The starting design is an 87-residue minibinder that lays two helices against a DUF2004 domain-containing protein from Planctomycetota.

Target sequence: MNANLIETARRSILSAGIQSEDYPGIGLFVSHHIDELPADYWMNQTGTAKPSADAILNLLEAMEIDDEEADLDEEGEMVIDFTLPGEATQYLLSVTLDSDGQVSDIDMES

Starting binder sequence: SRRRRLRRRYRRALRRLKERFKAIARPLHAIAERAARRAAAEDGVDEDVARAYYTRLYNKILFKVWKIFNALRHPLRRLYRRLLRQV

In silico complex, binder last:
């Protein structure tokens, strides 16, 4: 997986932010996990029981692509999935990159 | 090729699901913004604080809607994988 594309995708999530009208999944992801994950998780990961949205988004880690999803990228689109560390959640933020390396979508998935 | 055609159909179906979800999310976000402005105007609450509060309330509703759209992805992906195995 190309490290430059991963960083581009990560920055697109942070740049769009939780109030993005184009990508409502970002705000959903943050809001859901603030409500559902325990204060101990946040203390361990961020040093505070009540992290900011940006602190949460900065925790995101890229996941490895399985073989079946690799077939979906045959025409130059790529999907990079991000999730929270520690296997804390079943949910993902997925970034779709077009063949030019430009972000075309950010979506919450499971 | 047949493989490429199946992939395009699958991606189009996914995009349609995502766009329908976004069409619901945008009005809910607008409702939260209006509620926050009303609270700031009427109660003297800081508008950014009110926005955070109302956005979280509307996100709880939106999450339930999102679960429905996300669940529709699973049978769609299973069908796509099955059709690919036949190619």
């Amino acid at each position: 997986m190309n490290a430059n594309l991963i960083e581009t995708a990560r920055r697109s999530i942070l740049s769009a932010g939780i109030q993005s009208e184009d990508y409502p999944g970002i705000g959903l992801f943050v809001s859901h996990h603030i409500d559902e994950l325990p204060a101990d998780y946040w203390m361990n990961q961020t040093g505070t029981a009540k992290p900011s949205a940006d602190a949460i988004l900065n925790l995101l880690e890229a996941m490895e692509i399985d073989d079946e999803e690799a077939d979906l990228d045959e025409e130059g689109e790529m999907v990079i999935d991000f999730t929270l560390p520690g296997e804390a959640t079943q949910y993902l933020l997925s970034v779709t990159l077009d063949s030019d390396g430009q972000v075309s979508d950010i979506d919450m998935e499971s | 090729s047949r493989r490429r055609r199946l992939r395009r159909r699958y991606r189009r179906a996914l995009r349609r699901l995502k766009e329908r979800f976004k069409a619901i999310a945008r009005p809910l976000h607008a409702i939260a913004e209006r509620a926050a402005r009303r609270a700031a105007a009427e109660d003297g609450v800081d508008e950014d604080v009110a926005r955070a509060y109302y956005t979280r309330l509307y996100n709880k509703i939106l999450f339930k809607v999102w679960k429905i759209f996300n669940a529709l992805r699973h049978p769609l992906r299973r069908l796509y994988r099955r059709l690919l195995r036949q190619v």

Arginines and lysines on the binder's first helix meet acidic target residues, among them Glu74, Glu75, Glu77 and Asp105. On its second helix, Leu62, Phe63 and Trp66 cover a largely nonpolar target patch formed by Leu28, His32, Tyr91 and Met108. Further along, the binder's Arg73 forms salt bridges with the target's Asp107 and Glu109.

The structures and binding effects described here may be plausible, but all are computed and none is measured. Each round mutates the best design so far, called the reference, and compares the result with it. Mutated positions always belong to the binder.

Round 1 puts leucine in place of Asn59, which rests against the target's Ser31. In this variant, the binder's predicted hold on the target is stronger. Leu59 keeps that contact and also reaches the target's Gly27 and Leu28, so it probably extends the nonpolar patch where a polar amide was less suitable. The variant becomes the reference.

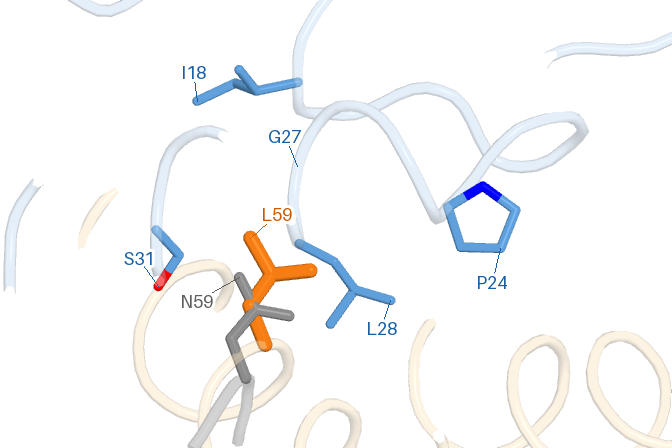
Leucine (orange) in place of Asn59 (gray), with target residues Ile18, Pro24, Gly27, Leu28 and Ser31 in blue. The close-ups each come from a single predicted structure, whose polar contacts are dashed; the discussion ignores those that don't recur across predictions.

Round 2 tries valine in place of Phe21, which touches the target's Leu28, and tryptophan in place of Tyr80, which has no lasting partner in the reference. After these mutations, the binder is predicted to bind more loosely. Neither new side chain engages the target. Valine may be too short to help cover Leu28, though the tryptophan could share the blame. The reference stands.

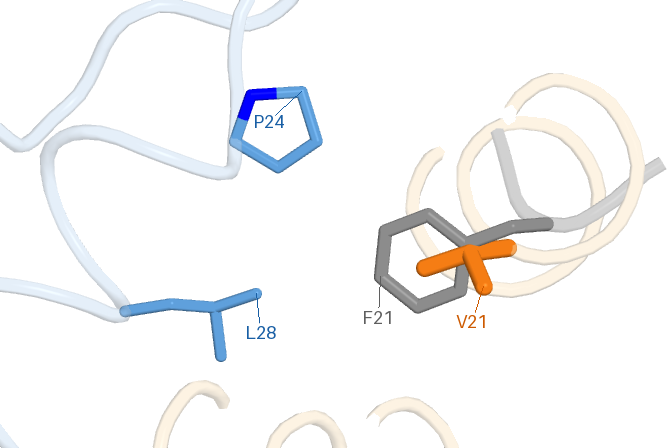
Valine in place of Phe21, with the target's Pro24 and Leu28.

Round 3 has lysine in place of Arg8, which grazes the target's Glu75, and glutamate in place of Lys22. That lysine pairs with the target's Asp105, lies against Pro24 and hydrogen-bonds to the backbone of Asp22. Introduce both and what you get is a predicted decline in binding. Lys8 behaves much as the arginine did, whereas Glu22 loses the old contacts and brings a negative charge close to Asp105. Repulsion is the likelier cause, and both mutations are dropped.

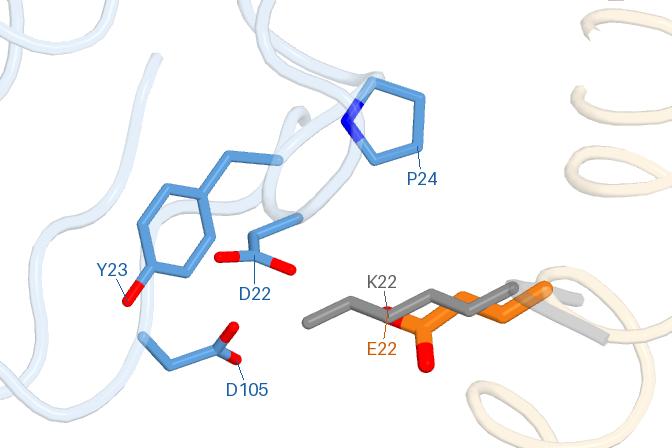
Glutamate in place of Lys22, with the target's Asp22, Tyr23, Pro24 and Asp105.

Round 4 combines lysine in place of Arg11, now a salt-bridge partner of the target's Asp73, with histidine in place of Tyr58, which brushes the target's Pro24. The modelled interaction between the target and this variant suffers. Lys11 turns to the target's Glu77 and Leu72, while His58 falls out of contact. This comparison alone cannot assign the loss to either, and neither is kept.

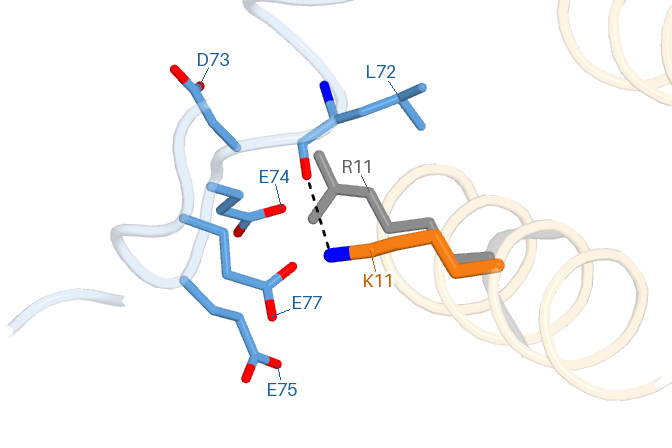
Lysine in place of Arg11, with target residues Leu72 to Glu75 and Glu77.

Round 5 places valine at Lys18, which contacts the target's Asp105 and Asp107, and methionine at Trp66. The tryptophan spans the target's Leu28, Tyr91, Met108 and Glu109 and hydrogen-bonds to the Met108 backbone. The binder's predicted hold is far weaker. Met66 retains the nonpolar partners but loses Glu109 and the hydrogen bond, which its side chain cannot donate. Val18 gives up the salt bridge to Asp105. Both losses may matter, and the variant is discarded.

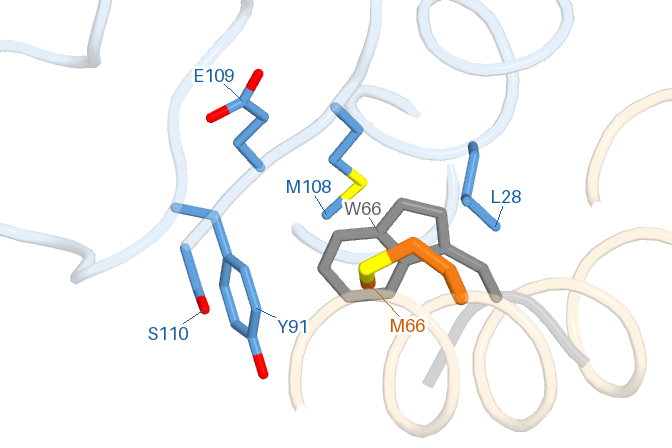
Methionine in place of Trp66, with the target's Leu28, Tyr91, Met108, Glu109 and Ser110.

Round 6 tests glutamate in place of Arg7, which leans on the target's Glu74, and glutamine in place of Asn70, which just reaches the target's Ser110. Afterwards, the binder is expected to bind about as before. Glu7 disengages, and Gln70 hydrogen-bonds to Ser110. The effects may offset each other, or both may be small. The reference is unchanged.

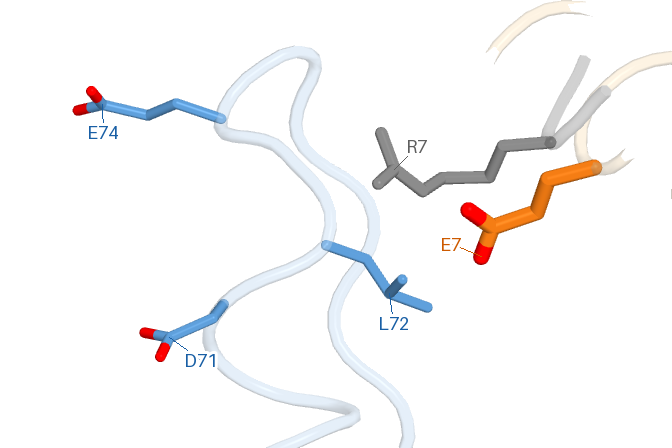
Glutamate in place of Arg7, with the target's Asp71, Leu72 and Glu74.

Round 7 returns to lysine in place of Arg11, the partner of the target's Asp73, this time alone. The result is no real shift in predicted binding, and the arginine stays. Lys11 preserves both the charge and the salt bridge. By inference, the loss in round 4 came from histidine at position 58 or from the combination.

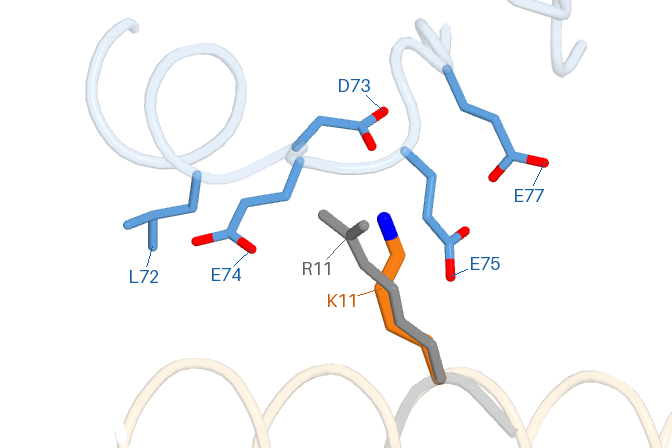
Lysine in place of Arg11 as a single mutation, with target residues Leu72 to Glu75 and Glu77.

Round 8 puts glutamine in place of Arg51, which lies against the target's Gln19, and tyrosine in place of Phe63, which covers the target's Leu28 and His32. The computed interaction is essentially unaffected. Gln51 keeps only a faint contact. Tyr63 stays on His32, trades Leu28 for Met108 and hydrogen-bonds to the target's Tyr91, so the site seems to accept either ring. Neither mutation is adopted.

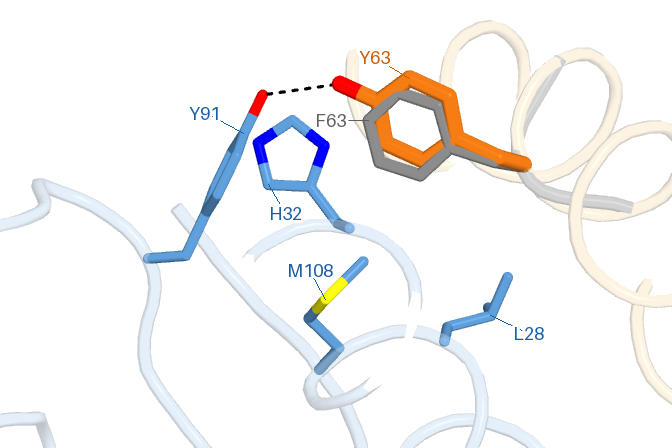
Tyrosine in place of Phe63, with the target's Leu28, His32, Tyr91 and Met108.

Round 9 pairs the same tyrosine in place of Phe63 with leucine in place of Trp66, whose ring lies across the target's nonpolar patch and bonds to the Met108 backbone. The variant's predicted hold is far weaker, and it is rejected. The binder cannot be placed reliably on the target, so no new contacts can be described. Since Tyr63 was tolerated in round 8, suspicion falls on the leucine, which, like methionine, lacks tryptophan's broad ring and hydrogen-bond donor.

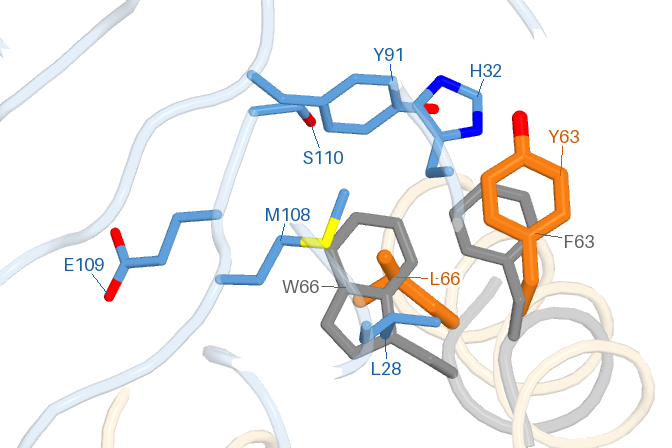
Leucine in place of Trp66 and tyrosine in place of Phe63, with the target's Leu28, His32, Tyr91 and Met108 to Ser110.

Round 10 uses serine in place of Arg11, which pairs with the target's Asp73, and asparagine in place of Arg15, which skims the target's Glu75. After these mutations, the binder is predicted to bind about as before. Both shorter residues lose touch with the target, but the binder's Arg8 picks up a salt bridge to Glu75. Neighboring arginines may stand in for one another along this acidic loop. The reference remains.

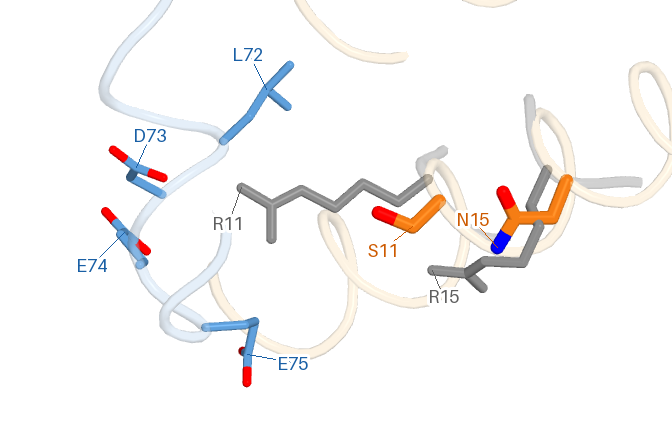
Serine in place of Arg11 and asparagine in place of Arg15, with target residues Leu72 to Glu75.

Round 11 introduces serine in place of Ala52, which makes no regular contact with the target. What you get is no appreciable shift in predicted binding. The serine finds no partner either, as might be expected of a small change outside the contact surface, and it is not retained.

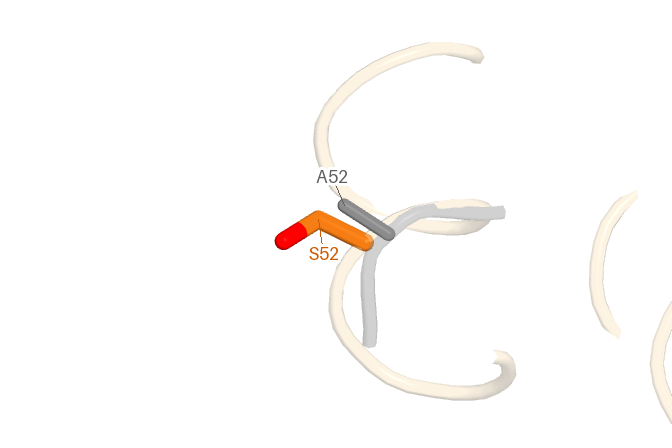
Serine in place of Ala52, with no target residue near enough to draw.

Round 12 tries methionine in place of His29, which lightly touches the target's Gln19 and Glu21. The predicted interaction suffers, so histidine stays. Met29 loses even those light contacts. A flexible chain may sit less well here than a ring, but such faint contacts explain little.

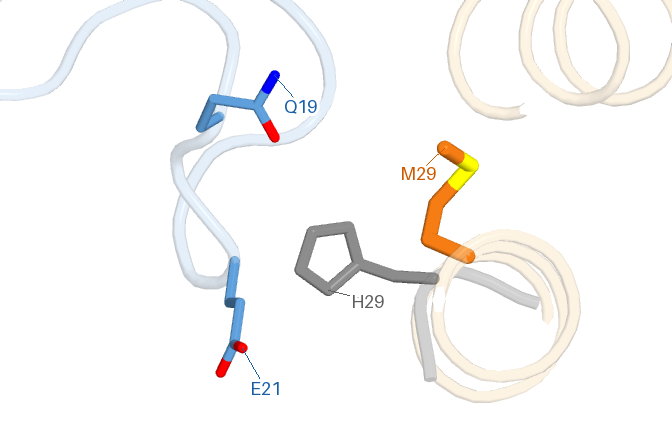
Methionine in place of His29, with the target's Gln19 and Glu21.

Round 13 has threonine in place of Tyr58, at the edge of the target's Pro24, and arginine in place of Leu62, which sits on the target's Leu28. In this variant, the modelled hold is far weaker. Thr58 loses contact, Arg62 scarcely reaches Leu28, and the binder shifts, breaking the salt bridge from its Lys22 to the target's Asp105. A charge probably suits this nonpolar spot poorly, although removing Tyr58 may also cost something, as round 4 suggests. Both mutations are dropped.

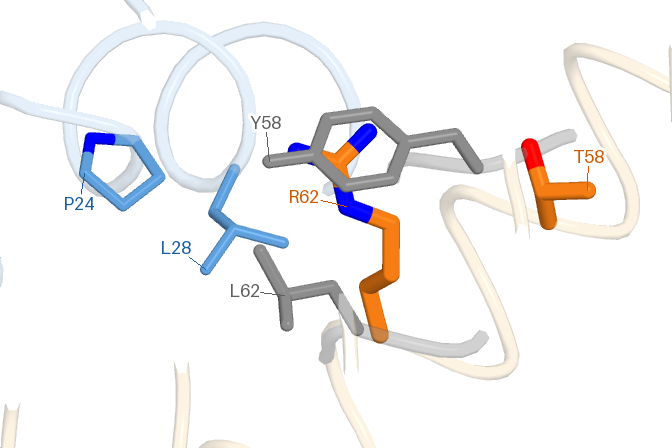
Arginine in place of Leu62 and threonine in place of Tyr58, with the target's Pro24 and Leu28.

Round 14 puts aspartate in place of Arg51, the neighbor of the target's Gln19. After this mutation, the binder is expected to bind much as before, and the reference stands. Asp51 no longer reaches the target. Together with the glutamine in round 8, this suggests that the Gln19 contact contributes little.

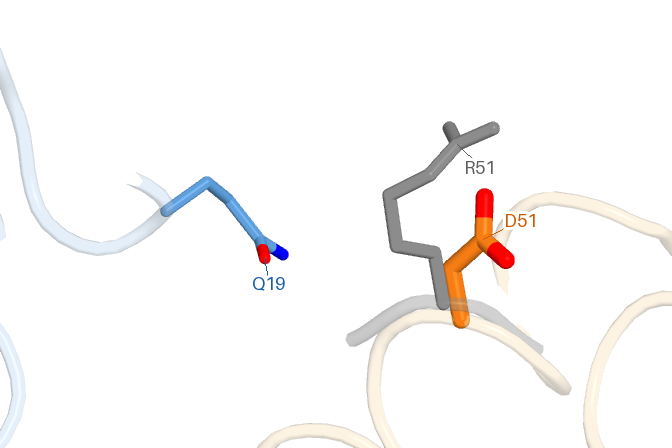
Aspartate in place of Arg51, with the target's Gln19.

Round 15 tests lysine in place of Arg4, which forms a salt bridge with the target's Glu74. Introduce it and predicted binding hardly shifts. Lys4 loses the bridge and only grazes the target's Glu75, so this ion pair near the binder's tip appears dispensable. The mutation is not carried forward.

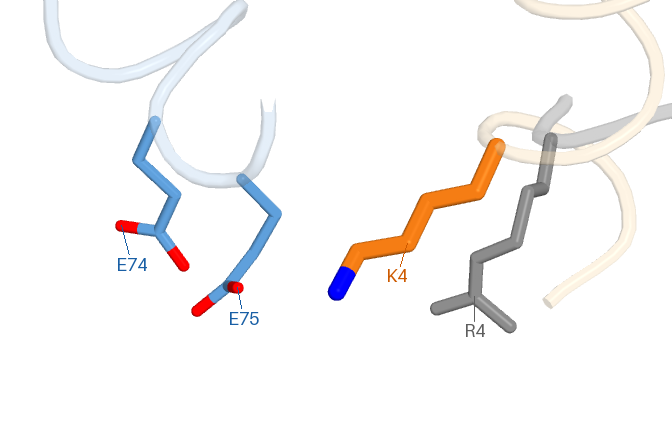
Lysine in place of Arg4, with the target's Glu74 and Glu75.

Round 16 combines phenylalanine in place of His29, in light contact with the target's Gln19 and Glu21, with tyrosine in place of Phe69, which has no stable partner. The predicted interaction benefits. Phe29 settles against Glu21, and the added hydroxyl of Tyr69 hydrogen-bonds to the target's Asp107. The binder's Arg3 and Arg4 also gain salt bridges, to the target's Asp71 and Glu75, while its Phe21 and Ala25 lose contact. Either ring could account for the gain, and both enter the new reference.

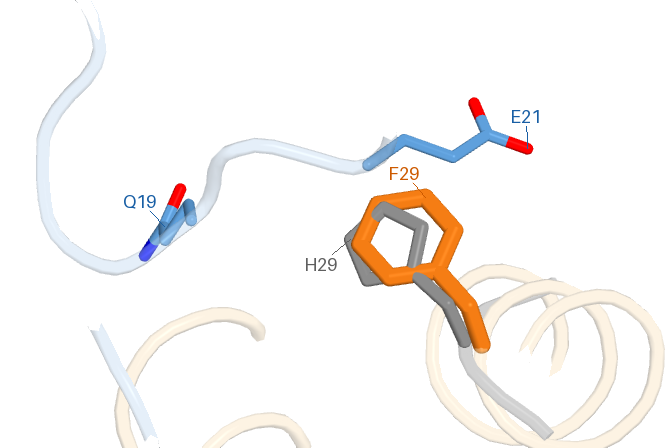
Phenylalanine in place of His29, with the target's Gln19 and Glu21.

Round 17 tries glutamate in place of Asp43, which lies away from the target. The binder's predicted hold is practically unchanged. Glu43 keeps the same charge and likewise finds no partner, which probably explains the indifference. The aspartate stays.

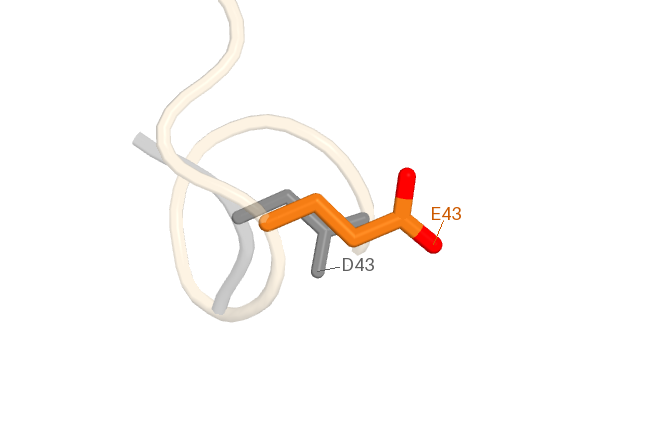
Glutamate in place of Asp43, with no target residue within drawing range.

Round 18 puts arginine in place of Asn70, now hydrogen-bonded to the target's Ser110, and glutamate in place of Arg73. The latter bridges the target's Asp107 and Glu109 and bonds to the Met108 backbone. After these mutations, the binder is predicted to bind much more loosely. Arg70 pairs with Glu109, but Glu73 forfeits the old interactions and sets its own negative charge beside that residue. The new salt bridge apparently cannot compensate, and the variant is rejected.

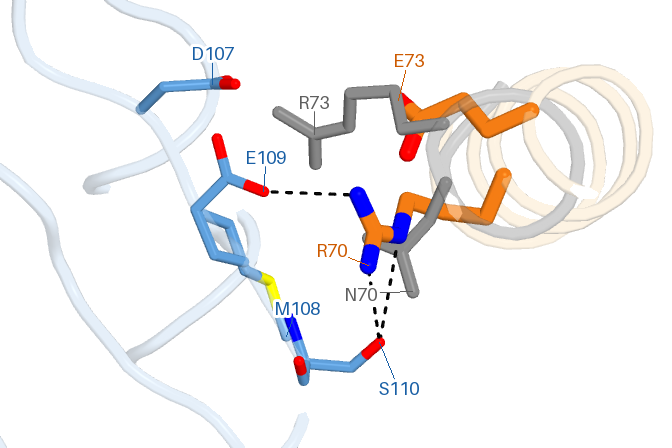
Glutamate in place of Arg73 and arginine in place of Asn70, with target residues Asp107 to Ser110.

Round 19 makes the single mutation of glutamate in place of Arg73, the partner of the target's Asp107, Met108 and Glu109. What you get is a steep decline in predicted binding, and the reference stands. Glu73 again sits near Glu109, and a new bridge from the binder's Lys18 to that residue does not rescue it. This mutation alone is therefore enough for a large loss, probably through both missing bonds and repulsion.

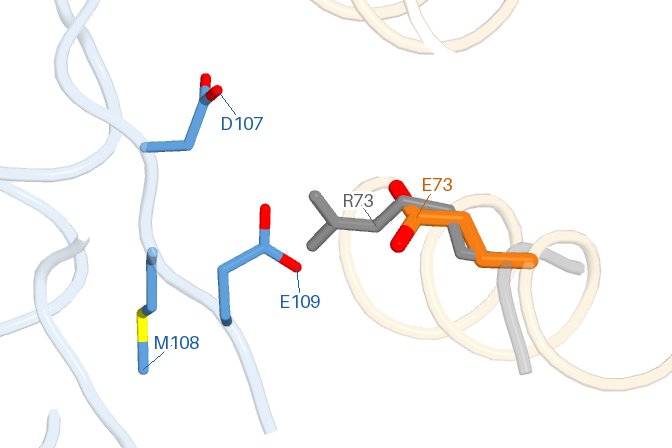
Glutamate in place of Arg73 as a single mutation, with the target's Asp107, Met108 and Glu109.

The best design overall is the reference from round 16, which differs from the start by Phe29, Leu59 and Tyr69. It is predicted to bind better than the starting design, and its interface is modelled with confidence.

Final binder sequence: SRRRRLRRRYRRALRRLKERFKAIARPLFAIAERAARRAAAEDGVDEDVARAYYTRLYLKILFKVWKIYNALRHPLRRLYRRLLRQV

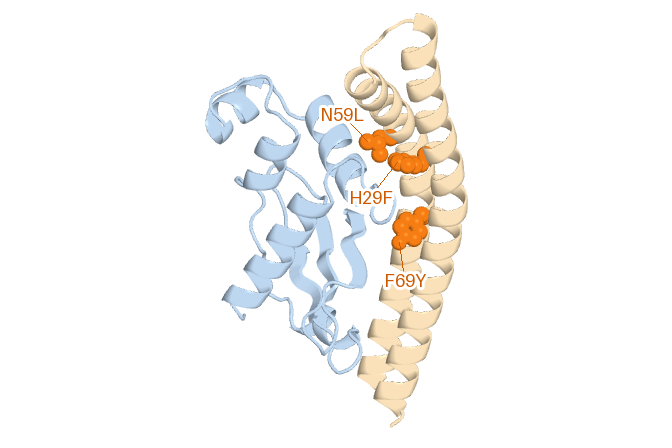
The whole final complex, with the target in pale blue, the binder in pale orange and the side chains that differ from the start as orange spheres.

For this target, the predictions favor a nonpolar core with well-placed positive charges around it. The binder's second helix should cover the target's Leu28 and its surroundings with leucine at 59, a nonpolar residue such as leucine at 62, phenylalanine or tyrosine at 63, and tryptophan at 66, which also bonds to the Met108 backbone. Arginine at 73 suits the target's Asp107 and Glu109, and lysines at 18 and 22 suit the area around its Asp105. Phenylalanine at 29 and tyrosine at 69 are favored as a pair. Binder positions 4, 7, 11, 15, 43, 51 and 52 appear more forgiving.

The clearest thing to avoid is a negative charge at binder position 73, and methionine at 29 also lowers predicted binding. On the less direct evidence of paired mutations, the predictions further discourage an acid at 22, a charge at 62, and smaller side chains in place of Phe21, Tyr58 or, above all, Trp66.